Student: The target is an M23 family metallopeptidase from Alistipes, and the binder is a 63-residue minibinder.
Target sequence: MKRIVFFALSLLPVLAAAQPKVRIDRSPTLGVSYMLENKTRPGMVTVLVKLRDLRNTYAPSENRYLSTQSGDIYRFEVANNMTRFLSLRPIDKSKPVGYGAGVYAVYEGYISSEVDTAFVYRMPCTTMHPVRVRRLTGSEKMPRTGNVRYAFRCEAGDTVYAARRGIVIRLTKPRERDIDLSTLKSTSERTRLTVEHSDGSMVCYSGFAEWLEPFVSEGDEVLPGQPLGLVGGLTEESDGRYYVLQFLCYRWMFTDENASIERFPKVAGESIVPRFATTEGAIIIPDKGEYRAVMNDELLTREMTKREVKKLKGNKK
Starting binder sequence: MEMSATVTFADSVDEESRKKLLKEITELFEDEELDPNDIIDALLKLVDASNGGVEIVPYIRMF

Here is the predicted structure of the unmutated complex.
């Protein structure tokens, strides 16, 4: 069979070569399995598979997401490279398995069903003094992922700190041809660093010095309080007295689904209103104020296993 | 969001049918009124209509 690849919005056919691939292995005695081959994308991949008219096999009931008249949609969140995420084993090894066409779609991201909306984030800034923080609320024209943002007023050369444990899944820089020092806005054409958390929520940090590299790369794990890079403008000699570090907490989700339809659920983004750890306690900042970040072992170890915490304490003897 | 799709035909599908389906898929991707969710829905309808003659795999990249 010859494979033909189509791209939407792309001048870059190279992107197809970087995408995760699903391999389907078929065996008379082992049945059918779906394996994710993900050599290039850090973080989770989500796969939807439609199965119908099951014959001589069982589907994994824990992955059943949505029932439709043309079959059931199964959902898989796949973290590891070379992961077999679906196995349809024969009940009777002398007979083939049946499951319909096995139509599937690959989402290159973590599309979560539940996120911890009560999580307490480390402020992404210095603990050495209070920092002005302002809540920005998007208009109806903003993407739902950008409906709520926080802006931290910083100075050039200030350090950006990771607010929560996660994996760096994306580092996006402005393209050279898109940079115009007379017209470039600080928030729309800036370096963006996205960290994906264990529950599928994400934080996008924006406001790094564009003439410097961030301290981390795609695929790196970060811990709360880890330096990510320096705040700054478009050039070392940028004219601003203060720079804004933007902090956007959000997730991807499947929207409400009509079970009577013959389609996969739609994907939408949603902003999350974070609580910040401050010297005044864990708070949701309602509008603006000055707050001082805290950093302590509780924040550092909050998402660590007992084994990880024990290892950390052993190293500090 | 950015998306792409791979298309694989069964060996039994003749060249005329392949060209017709590829044209339909191309038109879906060129339609500026459709978002990725709309394109996925349309691609799935094409797979169902093919009755096993084609595999189409949508890939969606989110940021």
């Amino acid at each position: 069979m010859k494979r033909i690849v189509f791209f939407a919005l792309s001048l870059l056919p190279v992107l197809a070569a970087a995408q995760p691939k699903v391999r389907i292995d078929r065996s008379p005695t082992l049945g059918v399995s779906y394996m994710l081959e993900n050599k290039t994308r850090p973080g989770m991949v989500t796969v939807l598979v439609k199965l119908r008219d099951l014959r001589n096999t069982y589907a994994p009931s824990e992955n059943r997401y949505l029932s439709t008249q043309s079959g059931d949609i199964y959902r898989f969140e796949v973290a590891n490279n070379m992961t077999r995420f679906l196995s349809l084993r024969p009940i009777d090894k002398s007979k083939p398995v049946g499951y319909g066409a096995g139509v599937y779609a690959v989402y290159e991201g973590y599309i979560s069903s539940e996120v911890d909306t009560a999580f307490v984030y480390r402020m992404p800034c210095t603990t050495m003094h209070p920092v002005r923080v302002r809540r920005l609320t998007g208009s109806e024209k903003m993407p739902r992922t950008g409906n709520v943002r926080y802006a931290f007023r910083c100075e050039a050369g200030d350090t950006v700190y990771a607010a929560r444990r996660g994996i760096v899944i994306r580092l996006t820089k402005p393209r050279e041809r898109d940079i115009d020092l007379s017209t470039l806005k600080s928030t729309s054409e800036r370096t963006r660093l996205t960290v994906e958390h264990s529950d599928g929520s994400m934080v996008c940090y924006s406001g790094f010095a564009e003439w410097l590299e961030p301290f981390v790369s795609e695929g790196d794990e970060v811990l709360p309080g880890q330096p990510l890079g320096l705040v700054g403008g478009l050039t070392e000699e940028s004219d601003g007295r203060y720079y804004v570090l933007q902090f956007l907490c959000y997730r991807w989700m499947f929207t409400d689904e009509n079970a009577s339809i013959e389609r996969f659920p739609k994907v939408a983004g949603e902003s999350i209103v974070p609580r910040f750890a401050t010297t005044e306690g864990a708070i949701i900042i309602p509008d603006k104020g000055e707050y001082r970040a805290v950093m302590n072992d509780e924040l550092l170890t909050r998402e660590m296993t007992k084994r990880e915490v024990k290892k950390l304490k052993g190293n500090k003897k | 969001m950015e998306m792409s799709a791979t298309v694989t035909f069964a060996d039994s599908v003749d060249e005329e049918s392949r060209k017709k389906l590829l044209k339909e898929i191309t038109e879906l991707f060129e339609d500026e009124e459709l978002d990725p969710n709309d394109i996925i829905d349309a691609l799935l309808k094409l797979v169902d209509a093919s009755n096993g003659g084609v595999e189409i795999v949508p890939y969606i990249r989110m940021f």
Every structure and every outcome discussed here is a model's prediction, not a laboratory measurement.

Student: The first candidate makes two replacements in the binder, Phe9→Asn and Leu44→Glu. Phe9, in the first strand, only grazes the target's Met1 and Ile4. Leu44, in the second helix, packs against the target's Val103 and Phe264. Is binding to the target preserved?

Tutor: No, it's predicted to be sharply reduced, so the starting design stays the reference. Neither new residue has a placement the model trusts. A likely reason is that Glu44 brings a negative charge to a spot where leucine met greasy side chains, though the pair can't be split to prove it.

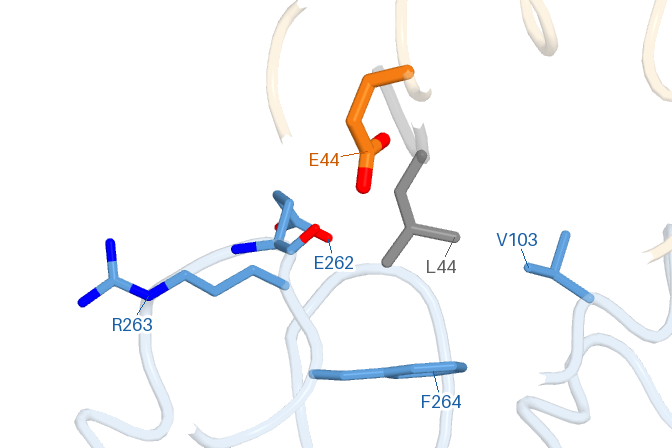
Leu44→Glu with the target's Val103, Glu262, Arg263 and Phe264 in blue, the old side chain in gray and the new one in orange, the variant being laid onto the earlier design's pose. Throughout, dashed lines are the polar contacts of just the one model drawn; the text goes by what most predictions agree on, which may be fewer bonds.

Student: The next candidate pairs Leu22→Asn with Leu44→Ala. Leu22 sits in the first helix and packs on the target's Ile4 and Phe6; Leu44 is again the residue against Val103 and Phe264. How does this variant compare with the reference in affinity?

Tutor: It is predicted to fall far short, and the reference is unchanged. Again the model offers no dependable position for either side chain. Asparagine is polar and alanine is small, so both probably give up greasy contact. Which one costs more is unknown.

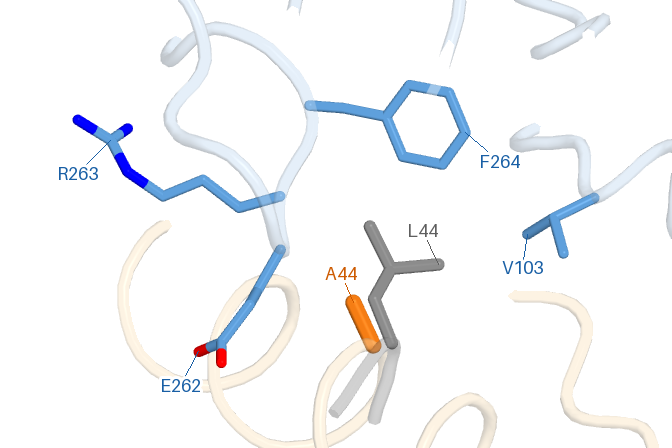
Leu44→Ala, with the target's Val103, Glu262, Arg263 and Phe264.

Student: Now Met3→Ile and Pro58→Ala. Met3, in the first strand, pairs backbone to backbone with the target's Ala8. Pro58, in the second strand, packs on Ala105 and pairs through its backbone with Val106. Does the variant gain or lose affinity?

Tutor: It gains, and the predicted gain is large, so Ile3 and Ala58 are carried forward in a new reference. Ala58 now pairs through its backbone with both Tyr104 and Val106, while Ile3 has no lasting contact. The pose shifts: the binder's Asp48 forms a salt bridge with the target's Lys50, and Ile40 reaches Phe264, but some first-strand contacts disappear. Proline restricts backbone hydrogen bonding and alanine doesn't, which may explain part of the gain. The two replacements arrive together, so neither earns sole credit.

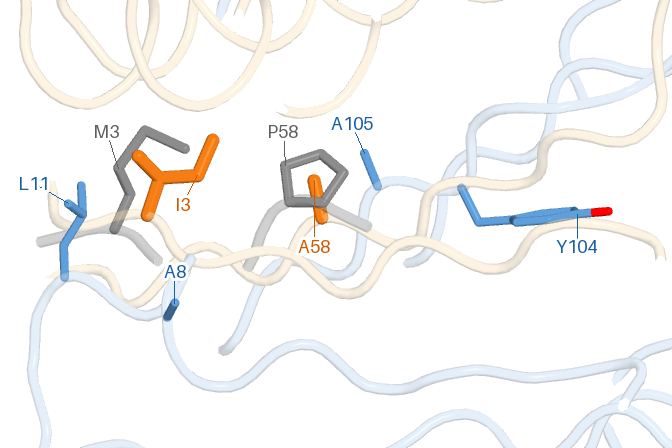
Pro58→Ala and Met3→Ile, with the target's Ala8, Leu11, Tyr104 and Ala105.

Student: From that reference, take Phe29→Tyr and Asp41→Pro. Phe29, in the first helix, has no lasting target contact in this pose. Asp41, in the second helix, packs on the target's Arg263. Is the candidate affinity-enhancing, affinity-reducing or affinity-neutral?

Tutor: Affinity-reducing, by a wide predicted margin; the reference stands. Tyr29 still finds no steady partner, and Pro41 only brushes Arg263 and Phe264. Met1 also leaves Val267, and Ile40 leaves Tyr107. One plausible cause is the loss of Asp41's negative charge beside the positive Arg263.

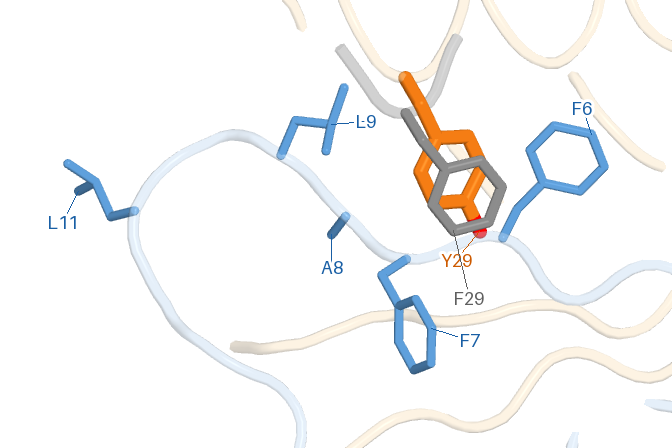
Phe29→Tyr, with the target's Phe6, Phe7, Ala8, Leu9 and Leu11.

Student: Consider Thr8→Asp with Ile60→Val. Thr8, in the first strand, makes no steady contact. Ile60, in the second strand, packs on Ala105 and Tyr107 while its backbone pairs with Val106 and Glu108. Is binding preserved?

Tutor: Yes, essentially preserved, according to the prediction, but with no improvement to carry forward. Asp8 forms a salt bridge with the target's Arg3 and also packs on Met1. Val60 keeps both backbone partners and Tyr107 but no longer packs on Ala105. Perhaps the new charge pairing offsets the smaller side chain.

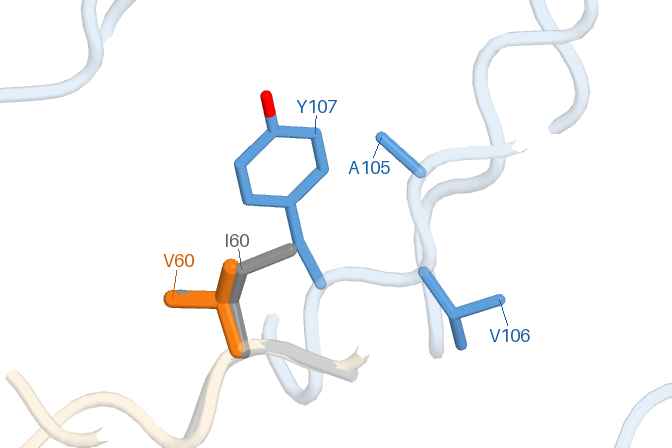
Ile60→Val, with the target's Ala105, Val106 and Tyr107.

Student: What about Met1→Val and Ala58→Tyr? Met1, in the loop at the start of the binder, packs on Val267. Ala58 holds the backbone pairing with Tyr104 and Val106. How does the variant compare with the reference?

Tutor: It is expected to bind far more weakly, and the reference keeps its place. The model can't place either new residue with confidence. Tyrosine is much larger than alanine and may crowd that part of the strand, but Met1→Val could contribute too.

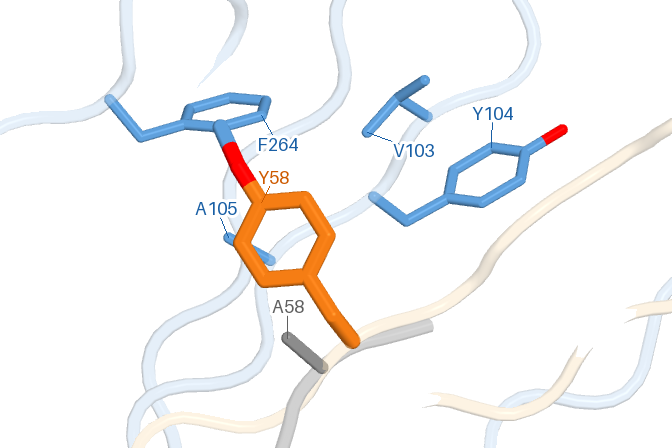
Ala58→Tyr, with the target's Val103, Tyr104, Ala105 and Phe264.

Student: Next come Phe9→Tyr and Val57→Ser. Phe9 has no lasting contact in the reference; Val57, in the second strand, packs on Tyr104. Does this gain or lose affinity?

Tutor: Neither; predicted affinity is conserved, and the reference doesn't change. Tyr9 just grazes Lys2. Ser57 moves to Lys21, and its side chain hydrogen-bonds to the backbone of Val22. Nearby, the binder's Tyr59 picks up Glu108 and lets go of Lys21. The new hydrogen bond may roughly repay the lost greasy packing.

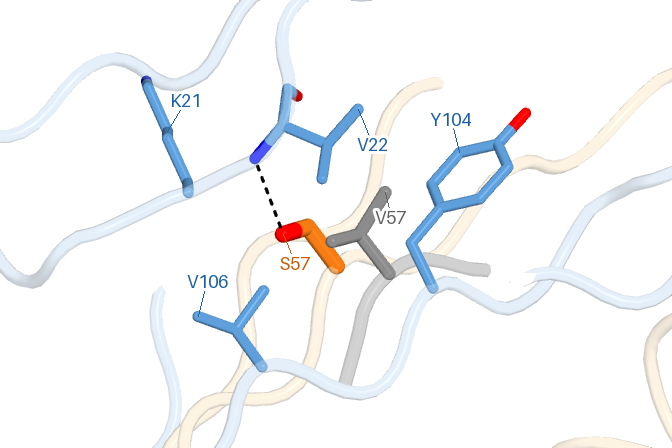
Val57→Ser, with the target's Lys21, Val22, Tyr104 and Val106.

Student: This candidate has Glu2→Lys and Ala58→Asn. Glu2, in the first strand, has no steady partner, and Ala58 is still the residue pairing with Tyr104 and Val106. How would you categorise it?

Tutor: Affinity-reducing, with a large predicted loss, so both replacements are dropped. No reliable contacts emerge for either one. Asparagine is bulkier and more polar than alanine, which may suit position 58 poorly, but the charge reversal at position 2 can't be ruled out.

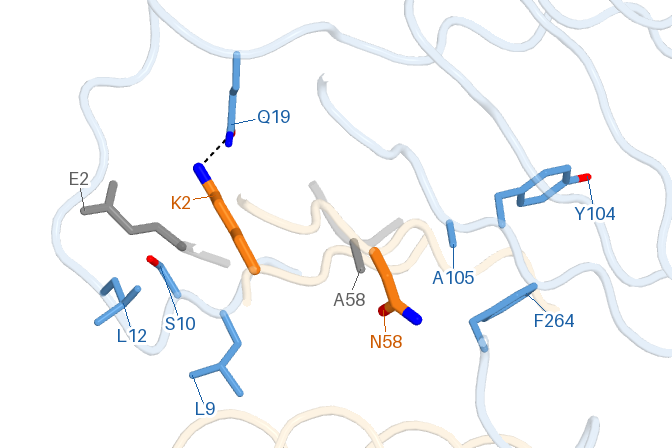
Ala58→Asn and Glu2→Lys, with the target's Leu9, Ser10, Leu12, Gln19, Tyr104, Ala105 and Phe264.

Student: Then Phe9→Gln and Ile56→Ser. Phe9 is idle at the interface, while Ile56, in the second strand, pairs through its backbone with Gly102 and Tyr104. Is binding preserved?

Tutor: No, it's predicted to be greatly reduced, and the reference remains. The modelled placement of both residues is unreliable. The old contacts don't explain this well, because serine also has a backbone that could pair. Both replacements do swap a greasy side chain for a polar one, which may matter.

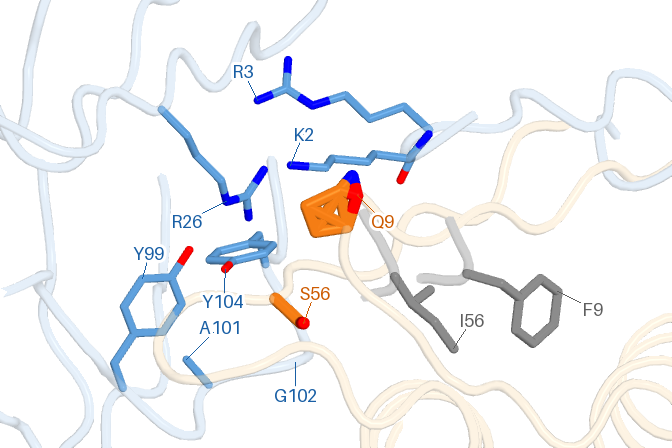
Ile56→Ser and Phe9→Gln, with the target's Lys2, Arg3, Arg26, Tyr99, Ala101, Gly102 and Tyr104, the variant being laid onto the earlier design's pose.

Student: Try Ala5→Tyr with Asn37→Asp. Ala5, in the first strand, lightly meets Phe6. Asn37, in the second helix, packs on Lys266, and its side chain hydrogen-bonds to the backbone of Val267. How does the variant compare?

Tutor: It falls short of the reference by a plain predicted margin, so the reference holds. Tyr5 does well locally, packing on Val5 and Phe7 and pairing through its backbone with Phe6 and Ala8. But the whole pose is different: Asp37 now hydrogen-bonds to the target's Ser186 and lies near Glu236. Those two negative charges should repel, a possible part of the loss.

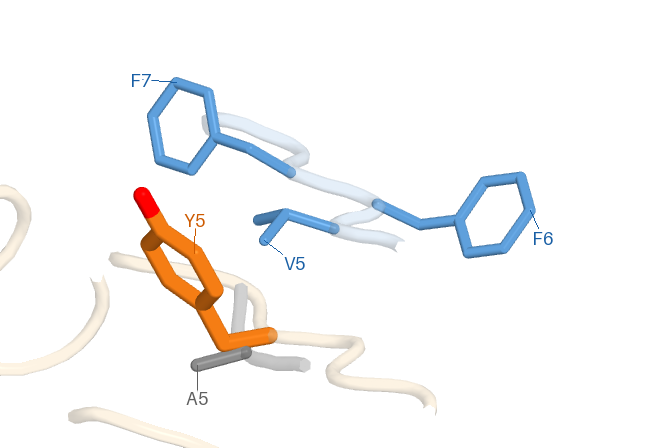
Ala5→Tyr, with the target's Val5, Phe6 and Phe7, the old binder being laid onto the new pose.

Student: Asn37→Asp appears again, now with Glu55→Lys. Asn37's contacts are as before. Glu55, in the second strand, forms a salt bridge with the target's Arg26, hydrogen-bonds to Tyr99 and packs on Tyr104. Does affinity go up or down?

Tutor: Down, and by a lot in the prediction; neither replacement is kept. Here Asp37 retains the contacts asparagine had, while Lys55 keeps only the packing on Tyr104. A positive lysine can't form a salt bridge with a positive arginine, so the charge reversal at position 55 is the likelier culprit.

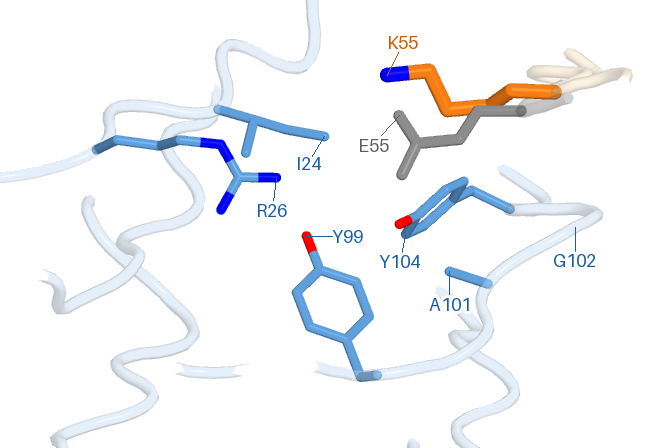
Glu55→Lys, with the target's Ile24, Arg26, Tyr99, Ala101, Gly102 and Tyr104.

Student: Next, Tyr59→Phe and Met62→Lys. Tyr59, in the second strand, packs on Gln19, Pro20, Lys21 and Val106, and its side chain hydrogen-bonds to the backbone of Val22. Met62, in the closing loop, packs on Tyr107, Ile111, Trp252 and Val267, and its backbone hydrogen-bonds to Arg170. Which category fits?

Tutor: Affinity-enhancing, by a plain predicted margin. Phe59 and Lys62 join Ile3 and Ala58 in the new reference. Phe59 packs on Pro20, Val106 and Glu108. Lys62 packs on Tyr250, Trp252 and Gly269, and its side chain hydrogen-bonds to the backbone of Gly269. Elsewhere, Asp41 gains a side-chain hydrogen bond to the backbone of Phe264. Lysine's long, polar side chain may suit this mixed surface, though the gain belongs to the pair.

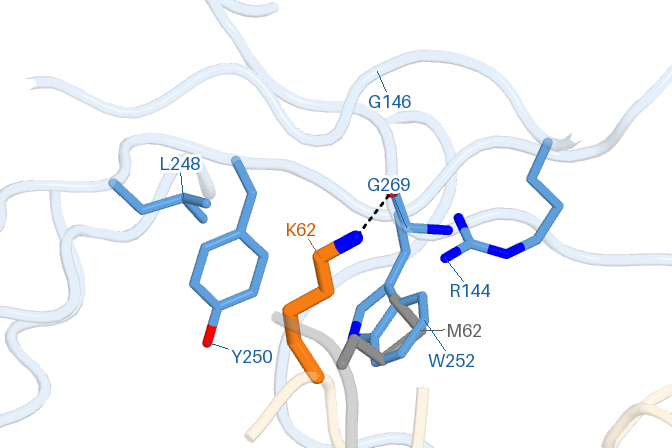
Met62→Lys, with the target's Arg144, Gly146, Leu248, Tyr250, Trp252 and Gly269, the old binder being laid onto the new pose.

Student: From the updated reference, take Asp41→Asn and Ile60→Leu. Asp41 has that hydrogen bond to Phe264's backbone. Ile60 packs on Ala105, Tyr107 and Trp252 and pairs through its backbone with Val106 and Glu108. Is binding preserved?

Tutor: No, a large reduction is predicted, and the reference stays put. Neither residue ends up in a position the model supports. Asparagine removes the negative charge next to Arg263, a plausible cost, but this candidate alone can't clear leucine of blame.

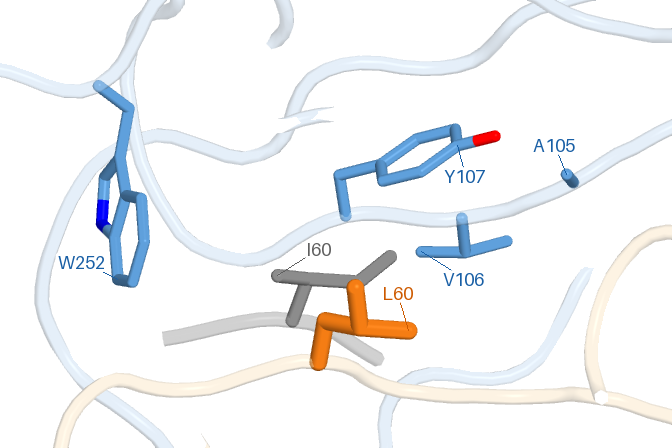
Ile60→Leu, with the target's Ala105, Val106, Tyr107 and Trp252.

Student: Now Asp38→Glu and Val57→Asn. Asp38, in the second helix, has no lasting contact; Val57 packs on Val22 and Tyr104. How does the variant compare with the reference?

Tutor: It is predicted to be much weaker, so nothing carries over. Glu38 remains without a partner. Asn57 packs on Lys21 and Tyr104, and its side chain hydrogen-bonds to the backbone of Val22. On paper those contacts look sound, so they don't explain the loss.

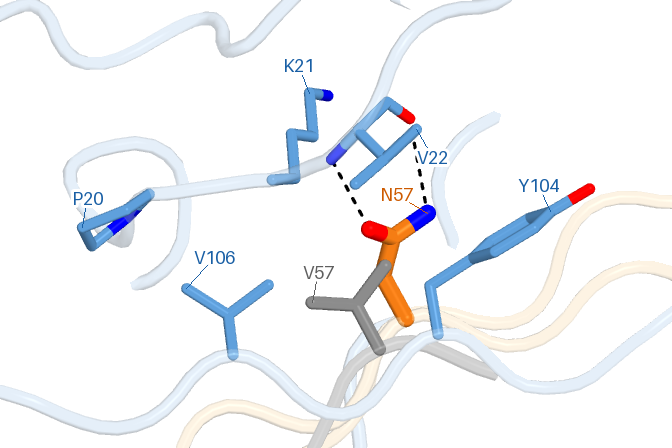
Val57→Asn, with the target's Pro20, Lys21, Val22, Tyr104 and Val106.

Student: Position 57 comes up again in Pro36→Phe with Val57→Thr. Pro36, at the second helix, has no steady contact, and Val57 has the same partners, Val22 and Tyr104. Gain or loss?

Tutor: A loss, and a large one by prediction; the reference survives. The model gives no trustworthy contacts for Phe36 or Thr57. Phenylalanine is bulkier than proline and may fit badly, but the contacts offer no direct evidence.

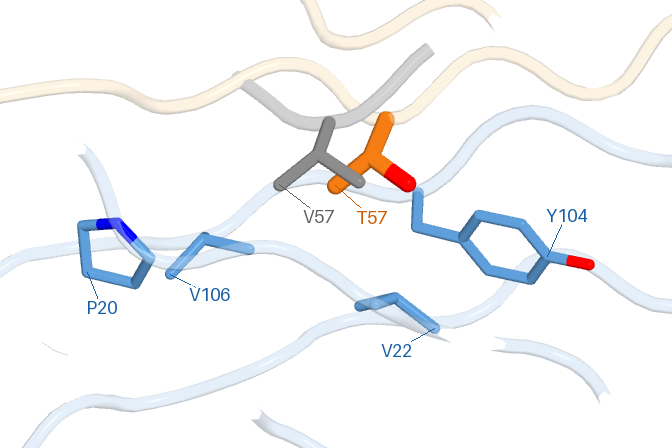
Val57→Thr, with the target's Pro20, Val22, Tyr104 and Val106.

Student: Consider Asp41→Tyr and Lys62→Arg. Asp41 hydrogen-bonds to the backbone of Phe264. Lys62 packs on Tyr250, Trp252 and Gly269 and hydrogen-bonds to Gly269's backbone. What category?

Tutor: Affinity-reducing, again with a large predicted drop, and the reference is retained. No credible placement comes out for either side chain. Arginine keeps lysine's positive charge, whereas tyrosine discards aspartate's negative one beside Arg263, so position 41 is a reasonable suspect, not a proven one.

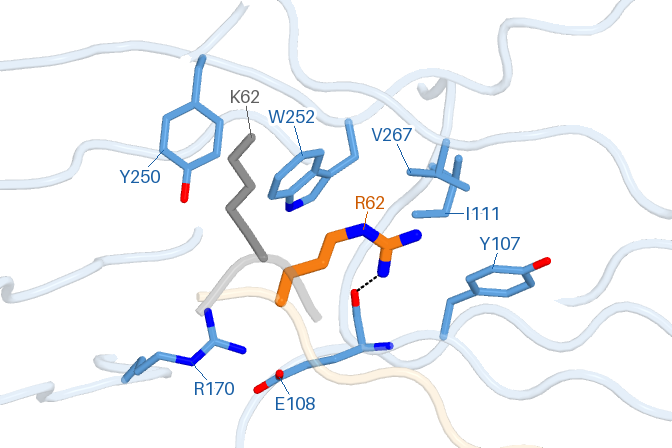
Lys62→Arg, with the target's Tyr107, Glu108, Ile111, Arg170, Tyr250, Trp252 and Val267.

Student: Finally for the second strand, Val57→Thr and Ile60→Leu together. Val57 packs on Val22 and Tyr104; Ile60 packs on Ala105, Tyr107 and Trp252, with backbone pairing to Val106 and Glu108. Is binding preserved?

Tutor: Preserved and improved, by a plain predicted margin, so Thr57 and Leu60 enter the reference. Thr57 packs on Lys21, and its side chain hydrogen-bonds to the backbone of Val22. Leu60 keeps its backbone pairing and its packing on Ala105 and Tyr107, but not Trp252. The pose shifts, and Ile3 now pairs through its backbone with Lys2 and Ile4. Threonine's ability to hydrogen-bond may help, yet serine and asparagine make the same bond without a gain, so that can't be the whole story.

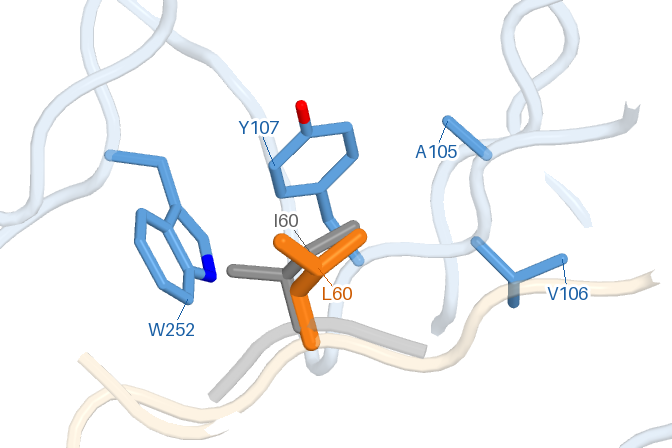
Ile60→Leu, with the target's Ala105, Val106, Tyr107 and Trp252.

Student: Which design is the overall best, and what does it carry?

Tutor: The one just described. It combines Met3→Ile, Val57→Thr, Pro58→Ala, Tyr59→Phe, Ile60→Leu and Met62→Lys, and is predicted to bind far better than the start.
Final binder sequence: MEISATVTFADSVDEESRKKLLKEITELFEDEELDPNDIIDALLKLVDASNGGVEITAFLRKF

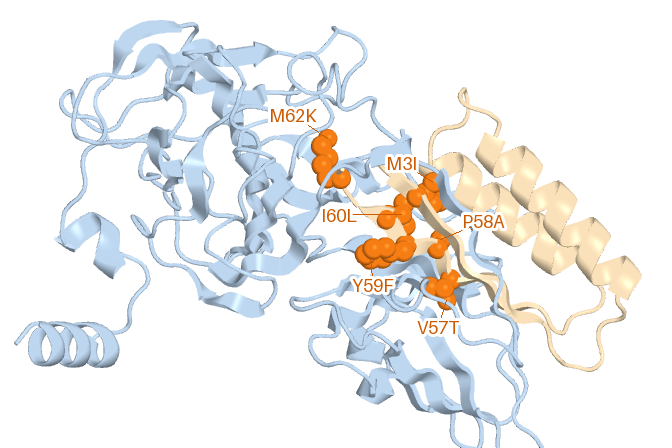
The whole final complex, with the target in pale blue, the binder in pale orange and the side chains that differ from the start as orange spheres.

Student: So what does this target want from a binder?

Tutor: The predictions favor two binder strands that pair with the target through their backbones. The first runs along the target's Lys2 to Ala8, the second along Gly102 to Glu108. In the second strand, position 58 seems to want a small residue: alanine arrives with a large gain, while tyrosine and asparagine appear only in losing pairs. Position 60 suits a greasy side chain, with valine holding level and leucine present in both a gain and a loss. Position 57 tolerates serine or threonine in some pairings, but asparagine appears only in a loss.

The second helix supplies greasy contact. Leu44 sits against Val103 and Phe264, and both glutamate and alanine there coincide with large losses. Asp41 is best left alone, since proline, asparagine and tyrosine all accompany large losses near Arg263. Glu55 should probably stay negative, given Arg26 nearby. At the end of the binder, Phe59 and Lys62 come in together with a gain, so their separate value is unknown.

Student: And what should a designer avoid?

Tutor: Avoid putting charge into the greasy patch, bulk at position 58, or a positive residue at position 55. Be careful with blame as well: Leu60 and Thr57 each fail with one partner and succeed together from the same reference. That shifts suspicion to Asp41→Asn and Pro36→Phe, without settling it.